Designing a minibinder against a bacterial thioesterase

The target is a bacterial thioesterase, or possibly one domain of it. Its site is a largely helical surface, edged by loops and strands, that mixes tryptophans and histidines with acidic side chains.

Target sequence: MAEPVLTYRGVVHPWHCDHMGHMNVMWYSGKFDEATWNLFAELGITADYLRSASRGMAAVEQHITYQRELFPGDTVTVHTELLEVRDKVLKARHTMRTGSGETAAVMILTAVHLDTGPRRATPMPPAVLKTARDLLPAA

Starting minibinder, 81 residues in three helices: SNFPTPREKISMAIKHFKQGSKQYIKMYPKDQQKVVKQLLKELEQAMKELKKKNPFSFGGFMRDLEKIEEKYAAKLAKLRQ

Structure prediction before any mutation:
């Protein structure tokens, strides 16, 4: 039974907030981007792999729902679940939570594994696919 | 679709930081605001240097920035005590 992976932990800094007194959406995006790369590393899609194999990961769709404002000093976590694993494509849900465990934002990500030469989708390595499928929730 | 590039996201982050820092400075006692302003100007300059170094990854920019921000957050926390 797969559990969500902790993919980000941090805090909201005061300078991420403006005259409205809460964190701007760009900093949500930044934290989700970090979570995405941490998810990839969990699967074996590391910077070293991407460089050595001439591969890339491209986010082709990101859908974010904001549910709670975040304020200076708030602690933030992101946990990630895989929703779908195909030979060339990953779909994931990132859930951003406050330190008290309440959902602050959710991102649905669709990412494609690329051969950087021709800029085309190409199958992920078998070991990556196995790890990803093992992380899928039971049907 | 008009999706912002990593360089555009980094530039927006720097712009937002500048706006947020103005309000944050006002939260300090007047006799500390000059020191706070100088610290936040140093942080702004660090963000600009990170942009020059790697304008192609917003996630990479954020990761590097968070390490620097921890240093400045600690300095600023001492002033409020």
């Amino acid at each position: 039974m797969a559990e969500p992976v902790l993919t980000y932990r941090g805090v909201v800094h005061p300078w991420h907030c403006d005259h409205m007194g809460h964190m701007n959406v760009m900093w949500y995006s930044g934290k989700f981007d970090e979570a995405t790369w941490n998810l990839f590393a969990e699967l074996g899609i590391t910077a070293d792999y991407l460089r050595s194999a001439s591969r890339g990961m491209a986010a082709v769709e990101q859908h974010i729902t904001y549910q709670r404002e975040l304020f200076p000093g708030d602690t933030v976590t992101v946990h990630t679940e895989l929703l779908e694993v195909r030979d060339k494509v990953l779909k994931a849900r990132h859930t951003m939570r406050t330190g008290s465990g309440e959902t602050a934002a959710v991102m649905i990500l669709t990412a494609v594994h690329l051969d950087t030469g021709p800029r085309r989708a190409t199958p992920m390595p078998p070991a990556v696919l196995k790890t990803a499928r093992d992380l899928l929730p039971a049907a | 679709s008009n999706f912002p590039t990593p360089r555009e996201k980094i530039s927006m982050a720097i712009k937002h930081f500048k706006q947020g820092s103005k309000q944050y400075i006002k939260m300090y006692p007047k006799d500390q605001q000059k020191v706070v302003k100088q610290l936040l100007k140093e942080l702004e300059q660090a963000m600009k240097e990170l942009k020059k170094k790697n304008p192609f990854s917003f996630g990479g920019f954020m990761r590097d920035l968070e390490k620097i921000e921890e240093k400045y957050a600690a300095k600023l926390a001492k002033l409020r005590q």

At the outset, the binder's first and third helices lie across the target's Trp15 and Trp27, and its second helix also reaches Trp15. The target's Asp33 and Glu34 form the acidic part of the site. All structures and binding calls here come from prediction, and none from measurement. Each design makes one or two swaps in the best design so far and is compared with it.

Looking at aspartate in place of the binder's Glu66, the predicted binding verdict is favorable. In the third helix, the glutamate packs against the target's Tyr8 and hydrogen-bonds to it. The shorter aspartate gives up both contacts and still sits near the like charge of the target's Glu34, so the contacts do not explain the gain. Asp66 is carried forward.

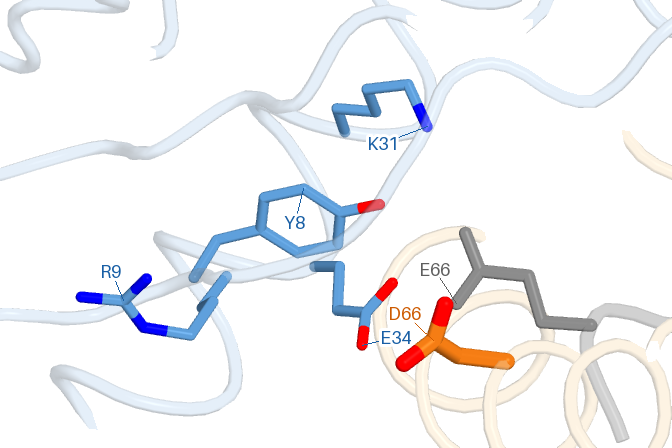
Aspartate in place of Glu66, with the old side chain gray, the new one orange, and the target's Tyr8, Arg9, Lys31 and Glu34 blue. These views use one predicted model apiece and draw its polar contacts as dashes; the text counts only contacts that most of the models share.

With arginine in place of the binder's Ser57, predicted binding goes down. This loop serine only grazes the target's Trp37, whereas arginine packs against it, and the binder's Phe3 gains contact with the target's Ala59 and Glu61. The added contacts leave the loss unexplained, and serine stays.

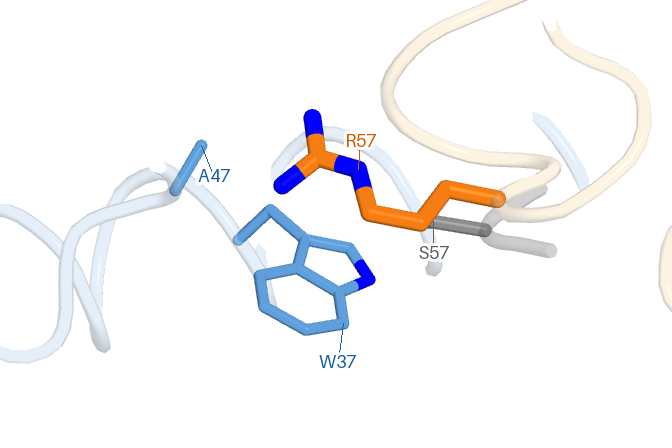
Arginine in place of Ser57, with the target's Trp37 and Ala47.

The design with methionine in place of the binder's Leu40 is predicted to bind better than the best design so far. Both side chains pack against the target's Trp15 from the second helix. Flexible, sulfur-containing methionine may fit the ring more comfortably than branched leucine. Met40 is kept.

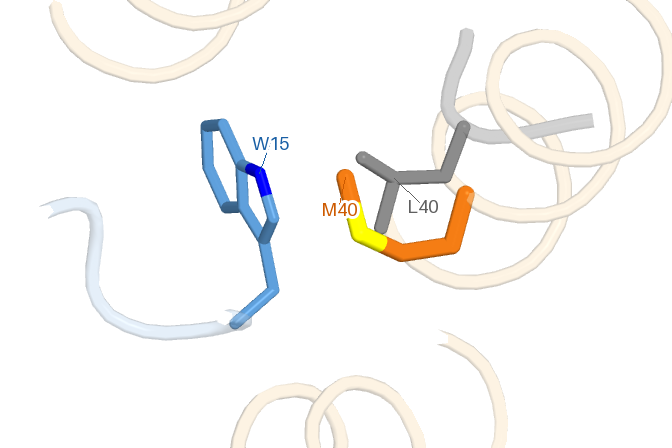
Methionine in place of Leu40, with the target's Trp15.

For asparagine in place of the binder's His16 together with aspartate in place of its Ser57, the computed verdict is unfavorable. In the first helix, histidine packs against the target's Met26 and Trp27, while asparagine packs against Asn24 and hydrogen-bonds to Trp27. Serine, which in the best design so far packs against the target's Trp37, gives way to an aspartate that hardly reaches it. Either swap could be responsible, and both are dropped.

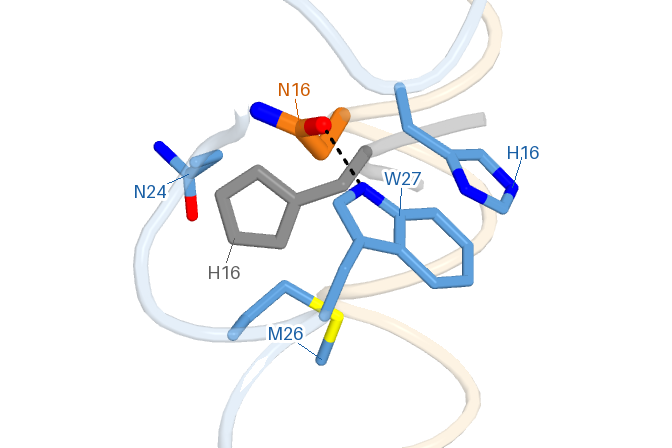
Asparagine in place of His16, with the target's His16, Asn24, Met26 and Trp27.

Predicted binding falls sharply with isoleucine in place of the binder's Glu69. This third-helix glutamate packs against the target's His13 and Trp15 and hydrogen-bonds to its Trp15 and His16. Isoleucine's side chain cannot make such bonds, which probably explains why the design has no reliable bound pose. Glutamate stays.

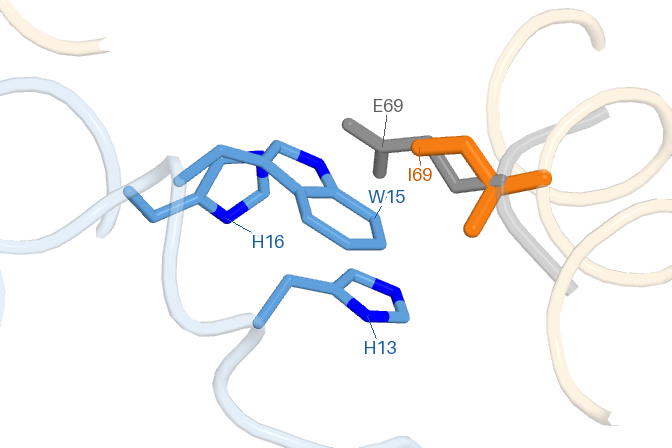
Isoleucine in place of Glu69, laid onto the earlier design's pose, with the target's His13, Trp15 and His16.

The design with histidine in place of the binder's Arg63 is judged better in predicted binding. Both residues pack against the target's Glu34 and Trp37 from the third helix, and the binder's neighboring Met62 now packs against Glu34 too. A compact ring may let this stretch of helix settle more closely. His63 is carried forward.

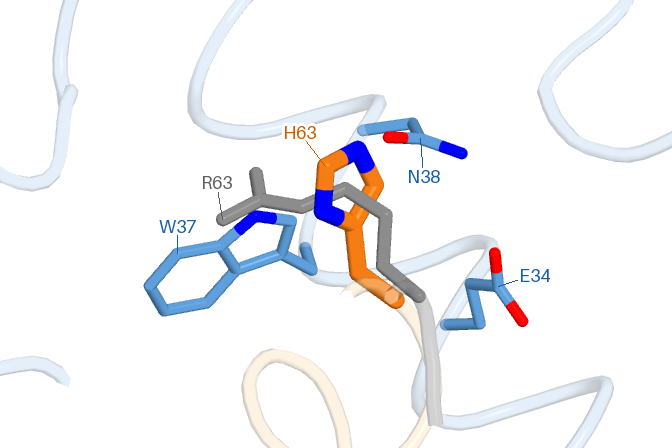
Histidine in place of Arg63, with the target's Glu34, Trp37 and Asn38.

Looking at arginine in place of the binder's Lys9, the predicted verdict is unfavorable. Both form a salt bridge from the first helix to the target's Asp33, but arginine trades a hydrogen bond to Gln62 for one to Ser29. The binder's Met12 also loses its packing on the target's Met26, suggesting that the bulkier charged group disturbs the local fit. Lysine stays.

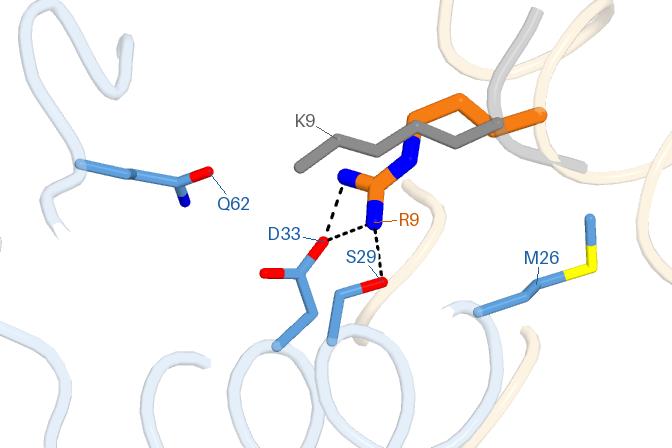
Arginine in place of Lys9, with the target's Met26, Ser29, Asp33 and Gln62.

With glutamine in place of the binder's Met40, modelled binding goes down. Methionine packs against the target's Trp15, while glutamine, similar in length but polar, only brushes it. The position appears to need a hydrophobic side chain, and methionine is retained.

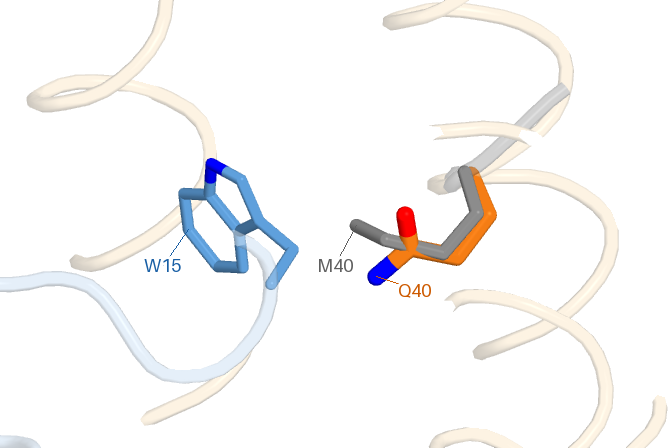
Glutamine in place of Met40, with the target's Trp15.

The design with valine in place of the binder's Leu65 is predicted to bind far worse. Leucine lightly touches the target's Trp27 from the third helix. Valine makes no lasting target contact, and the binder's Met62 loses its packing on the target's Glu34. Valine is shorter and less suited to helices, so it may weaken support for the surrounding interface. It is dropped.

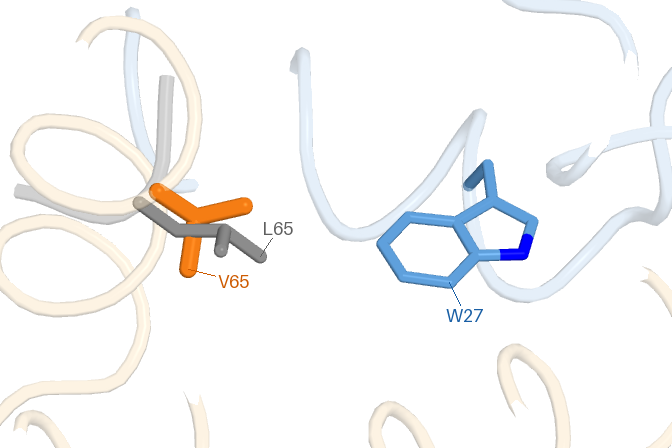
Valine in place of Leu65, with the target's Trp27.

For tryptophan in place of the binder's Phe58, the computed verdict is strongly unfavorable. From the third helix, phenylalanine packs against the target's Met26, Gly30 and Asp33. Tryptophan adds a hydrogen bond to Asp33 but loses Met26. The binder's Lys9 also loses its bond to the target's Gln62, and its Met62 comes away from Glu34. The larger ring seems to displace its neighbors, and phenylalanine stays.

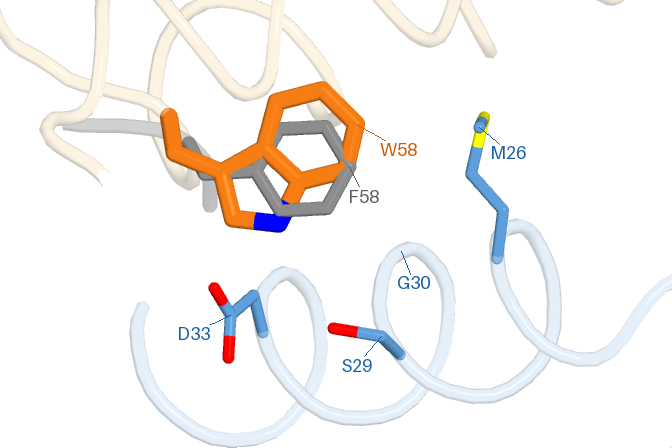
Tryptophan in place of Phe58, with the target's Met26, Ser29, Gly30 and Asp33.

With tyrosine in place of the binder's Lys9 and valine in place of its Glu69, predicted binding drops steeply. No dependable pose emerges. The swaps remove both the charge that pairs with the target's Asp33 and the group that hydrogen-bonds to its Trp15 and His16. The result agrees with isoleucine at position 69, but tyrosine's share is unknown. Neither is kept.

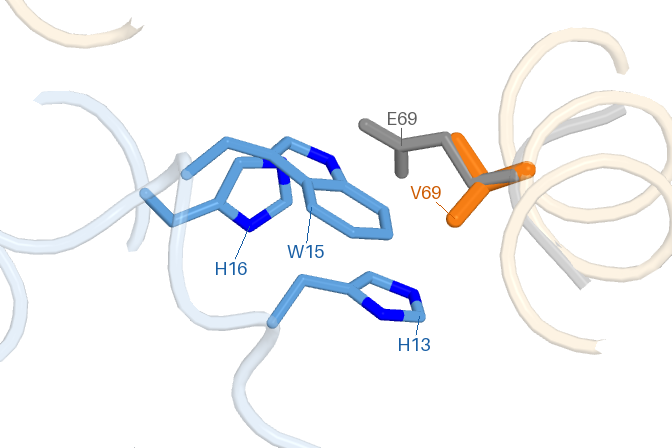
Valine in place of Glu69, laid onto the earlier design's pose, with the target's His13, Trp15 and His16.

The design with leucine in place of the binder's Phe17 is judged far worse in predicted binding. Phenylalanine packs against the target's Trp15 from the first helix, and with leucine the binder cannot be placed with confidence. Hydrophobicity alone appears insufficient where a broad aromatic ring meets the tryptophan. Phe17 stays.

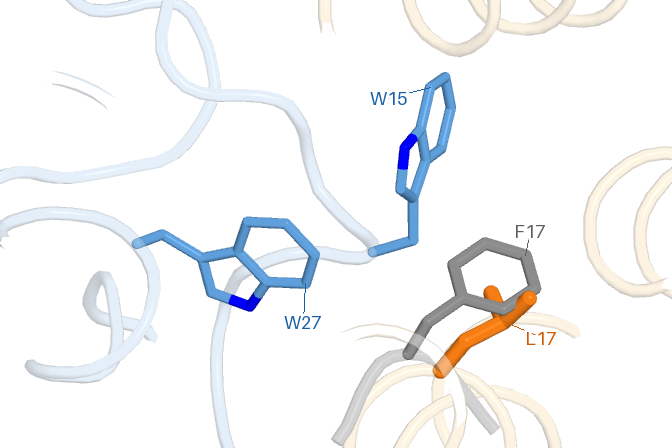
Leucine in place of Phe17, laid onto the earlier design's pose, with the target's Trp15 and Trp27.

Looking at arginine in place of the binder's Leu65, the predicted verdict is strongly unfavorable. Leucine's light contact with the target's Trp27 gives way to an uncertain pose. Taken with valine, this suggests that both leucine's shape and its nonpolar character matter more than that small contact implies. Leucine is retained.

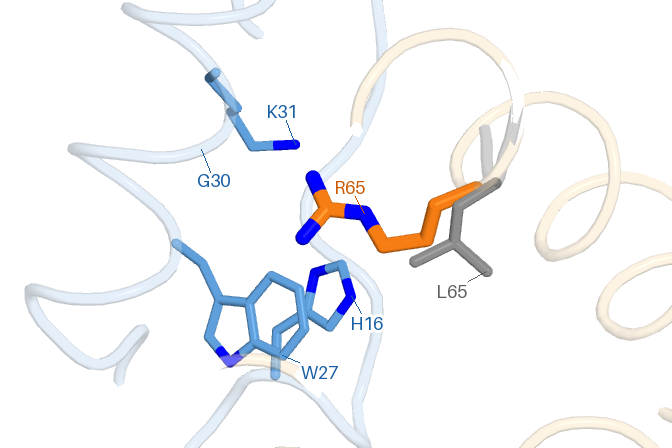
Arginine in place of Leu65, laid onto the earlier design's pose, with the target's His16, Trp27, Gly30 and Lys31.

With asparagine in place of the binder's Gly20, modelled binding goes down a long way. This first-helix glycine grazes the target's Trp15 and Cys17. Asparagine hydrogen-bonds to the Cys17 backbone, but the binder's Phe58 loses its packing on the target's Met26. Fitting a polar group of this size may shift the binder, and the swap is dropped.

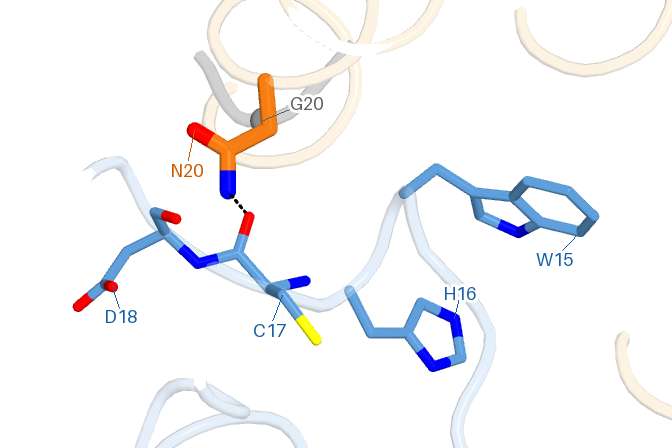
Asparagine in place of Gly20, with the target's Trp15, His16, Cys17 and Asp18.

The design with methionine in place of the binder's Leu39 and serine in place of its Gly59 is predicted to bind far worse. It has no trustworthy pose. Leu39, in the second helix, has no persistent target contact, while Gly59, in the third, skims the target's Asp33, Glu34 and Trp37. Serine might crowd that approach, or methionine might disturb the binder's own packing. The two cannot be separated, and neither is kept.

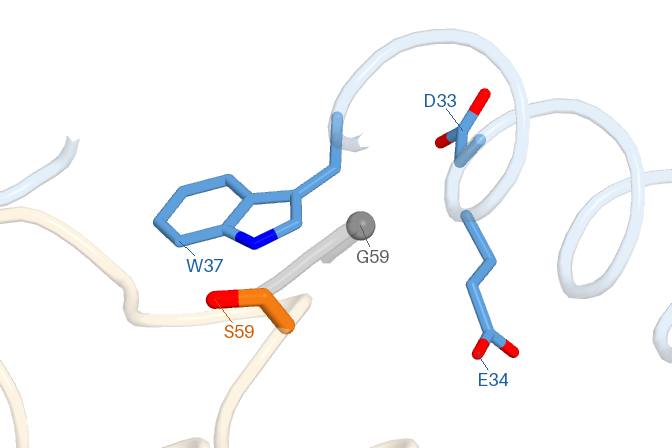
Serine in place of Gly59, laid onto the earlier design's pose, with the target's Asp33, Glu34 and Trp37.

For histidine in place of the binder's Ala13 with glutamate in place of its Asp66, the computed verdict is strongly unfavorable. Again the pose is uncertain. Alanine packs against the target's Trp27 from the first helix, where histidine may be too large. Glutamate restores a residue that docked in the starting design but fared worse than aspartate near the target's Glu34. Crowding at position 13 is plausible but not isolated, and both swaps are dropped.

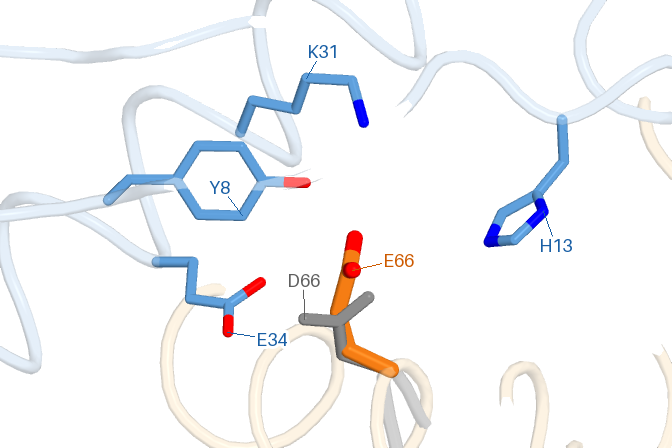
Glutamate in place of Asp66, laid onto the earlier design's pose, with the target's Tyr8, His13, Lys31 and Glu34.

With alanine in place of the binder's Gly20 and glutamine in place of its Ala77, predicted binding goes up. Ala20 packs against the target's Trp15, which glycine only grazes. The binder's His16 gains a hydrogen bond to the target's Asp18, and its Phe58 gains packing on Ser29. Position 77, in the third helix, has no regular target contact before or after. A helix-favoring methyl group could fill a space too tight for asparagine, though neither swap can be credited alone. Both are carried forward.

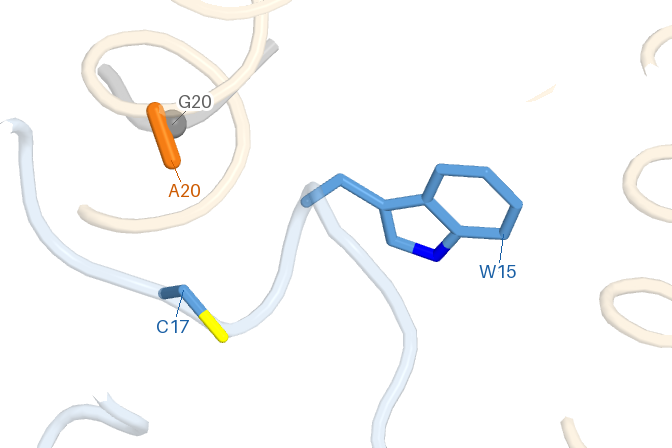
Alanine in place of Gly20, with the target's Trp15 and Cys17.

The design with serine in place of the binder's His16 is judged about equivalent in predicted binding. Histidine packs against the target's His16, Cys17 and Asn24 and hydrogen-bonds to Asp18 and Trp27. Serine keeps only the Trp27 bond, so the other contacts seem to add little on balance. Asparagine also kept that bond, which hints that its partner swap, aspartate at position 57, contributed to that earlier loss. With no gain, histidine stays.

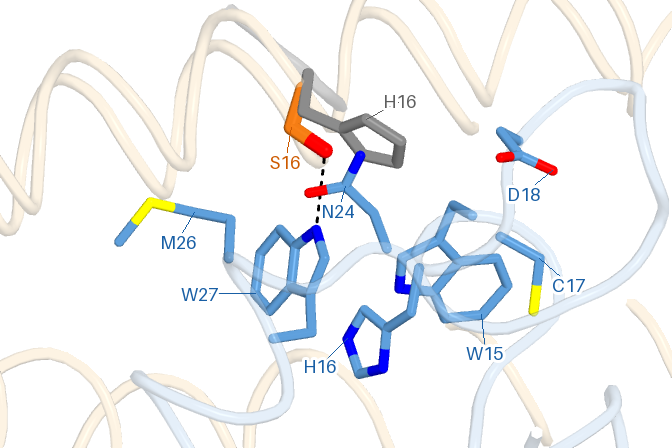
Serine in place of His16, with the target's Trp15, His16, Cys17, Asp18, Asn24, Met26 and Trp27.

The best design overall carries Ala20, Met40, His63, Asp66 and Gln77. It has a confidently modelled interface and is predicted to bind far better than the starting design.

Final sequence: SNFPTPREKISMAIKHFKQASKQYIKMYPKDQQKVVKQLMKELEQAMKELKKKNPFSFGGFMHDLDKIEEKYAAKLQKLRQ

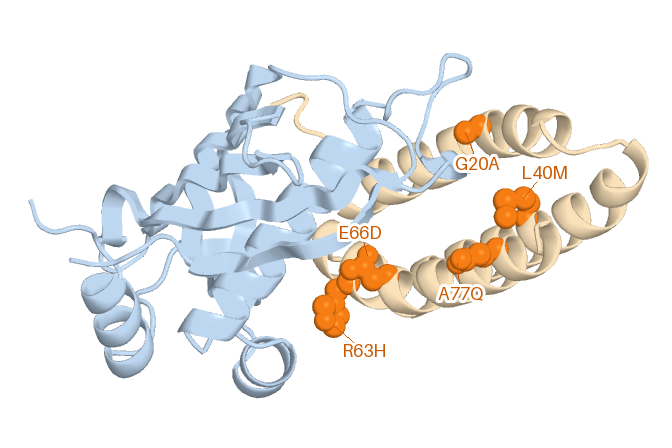
The whole final complex, with the target pale blue, the binder pale orange and the side chains that differ from the start as orange spheres.

The predictions favor a binder that surrounds the target's Trp15 with well-fitted nonpolar groups: aromatic Phe17, flexible Met40 and probably small Ala20, alongside Tyr24, Leu43 and Leu76, which are never varied. They also favor glutamate at binder position 69, hydrogen-bonding to the target's Trp15 and His16. Around the target's Trp27, the preferred arrangement has Leu65, with Ala13 and Met62 also packing on the ring, and a hydrogen-bonding residue at position 16, where serine does about as well as histidine. Toward the target's Asp33, Glu34 and Trp37, the predictions favor the binder's Lys9 for the salt bridge, Phe58 over the target's Gly30, Ser57, His63 and the short Asp66.

They disfavor a nonpolar side chain at binder position 69, polar amides at 20 or 40, leucine at 17, valine or arginine at 65, arginine at 9 or 57, and tryptophan at 58. Enlarging Ala13 or Gly59 deserves caution, although each is tested only in a pair. On this surface, a new hydrogen bond tends not to improve predicted binding when it comes at the cost of existing packing.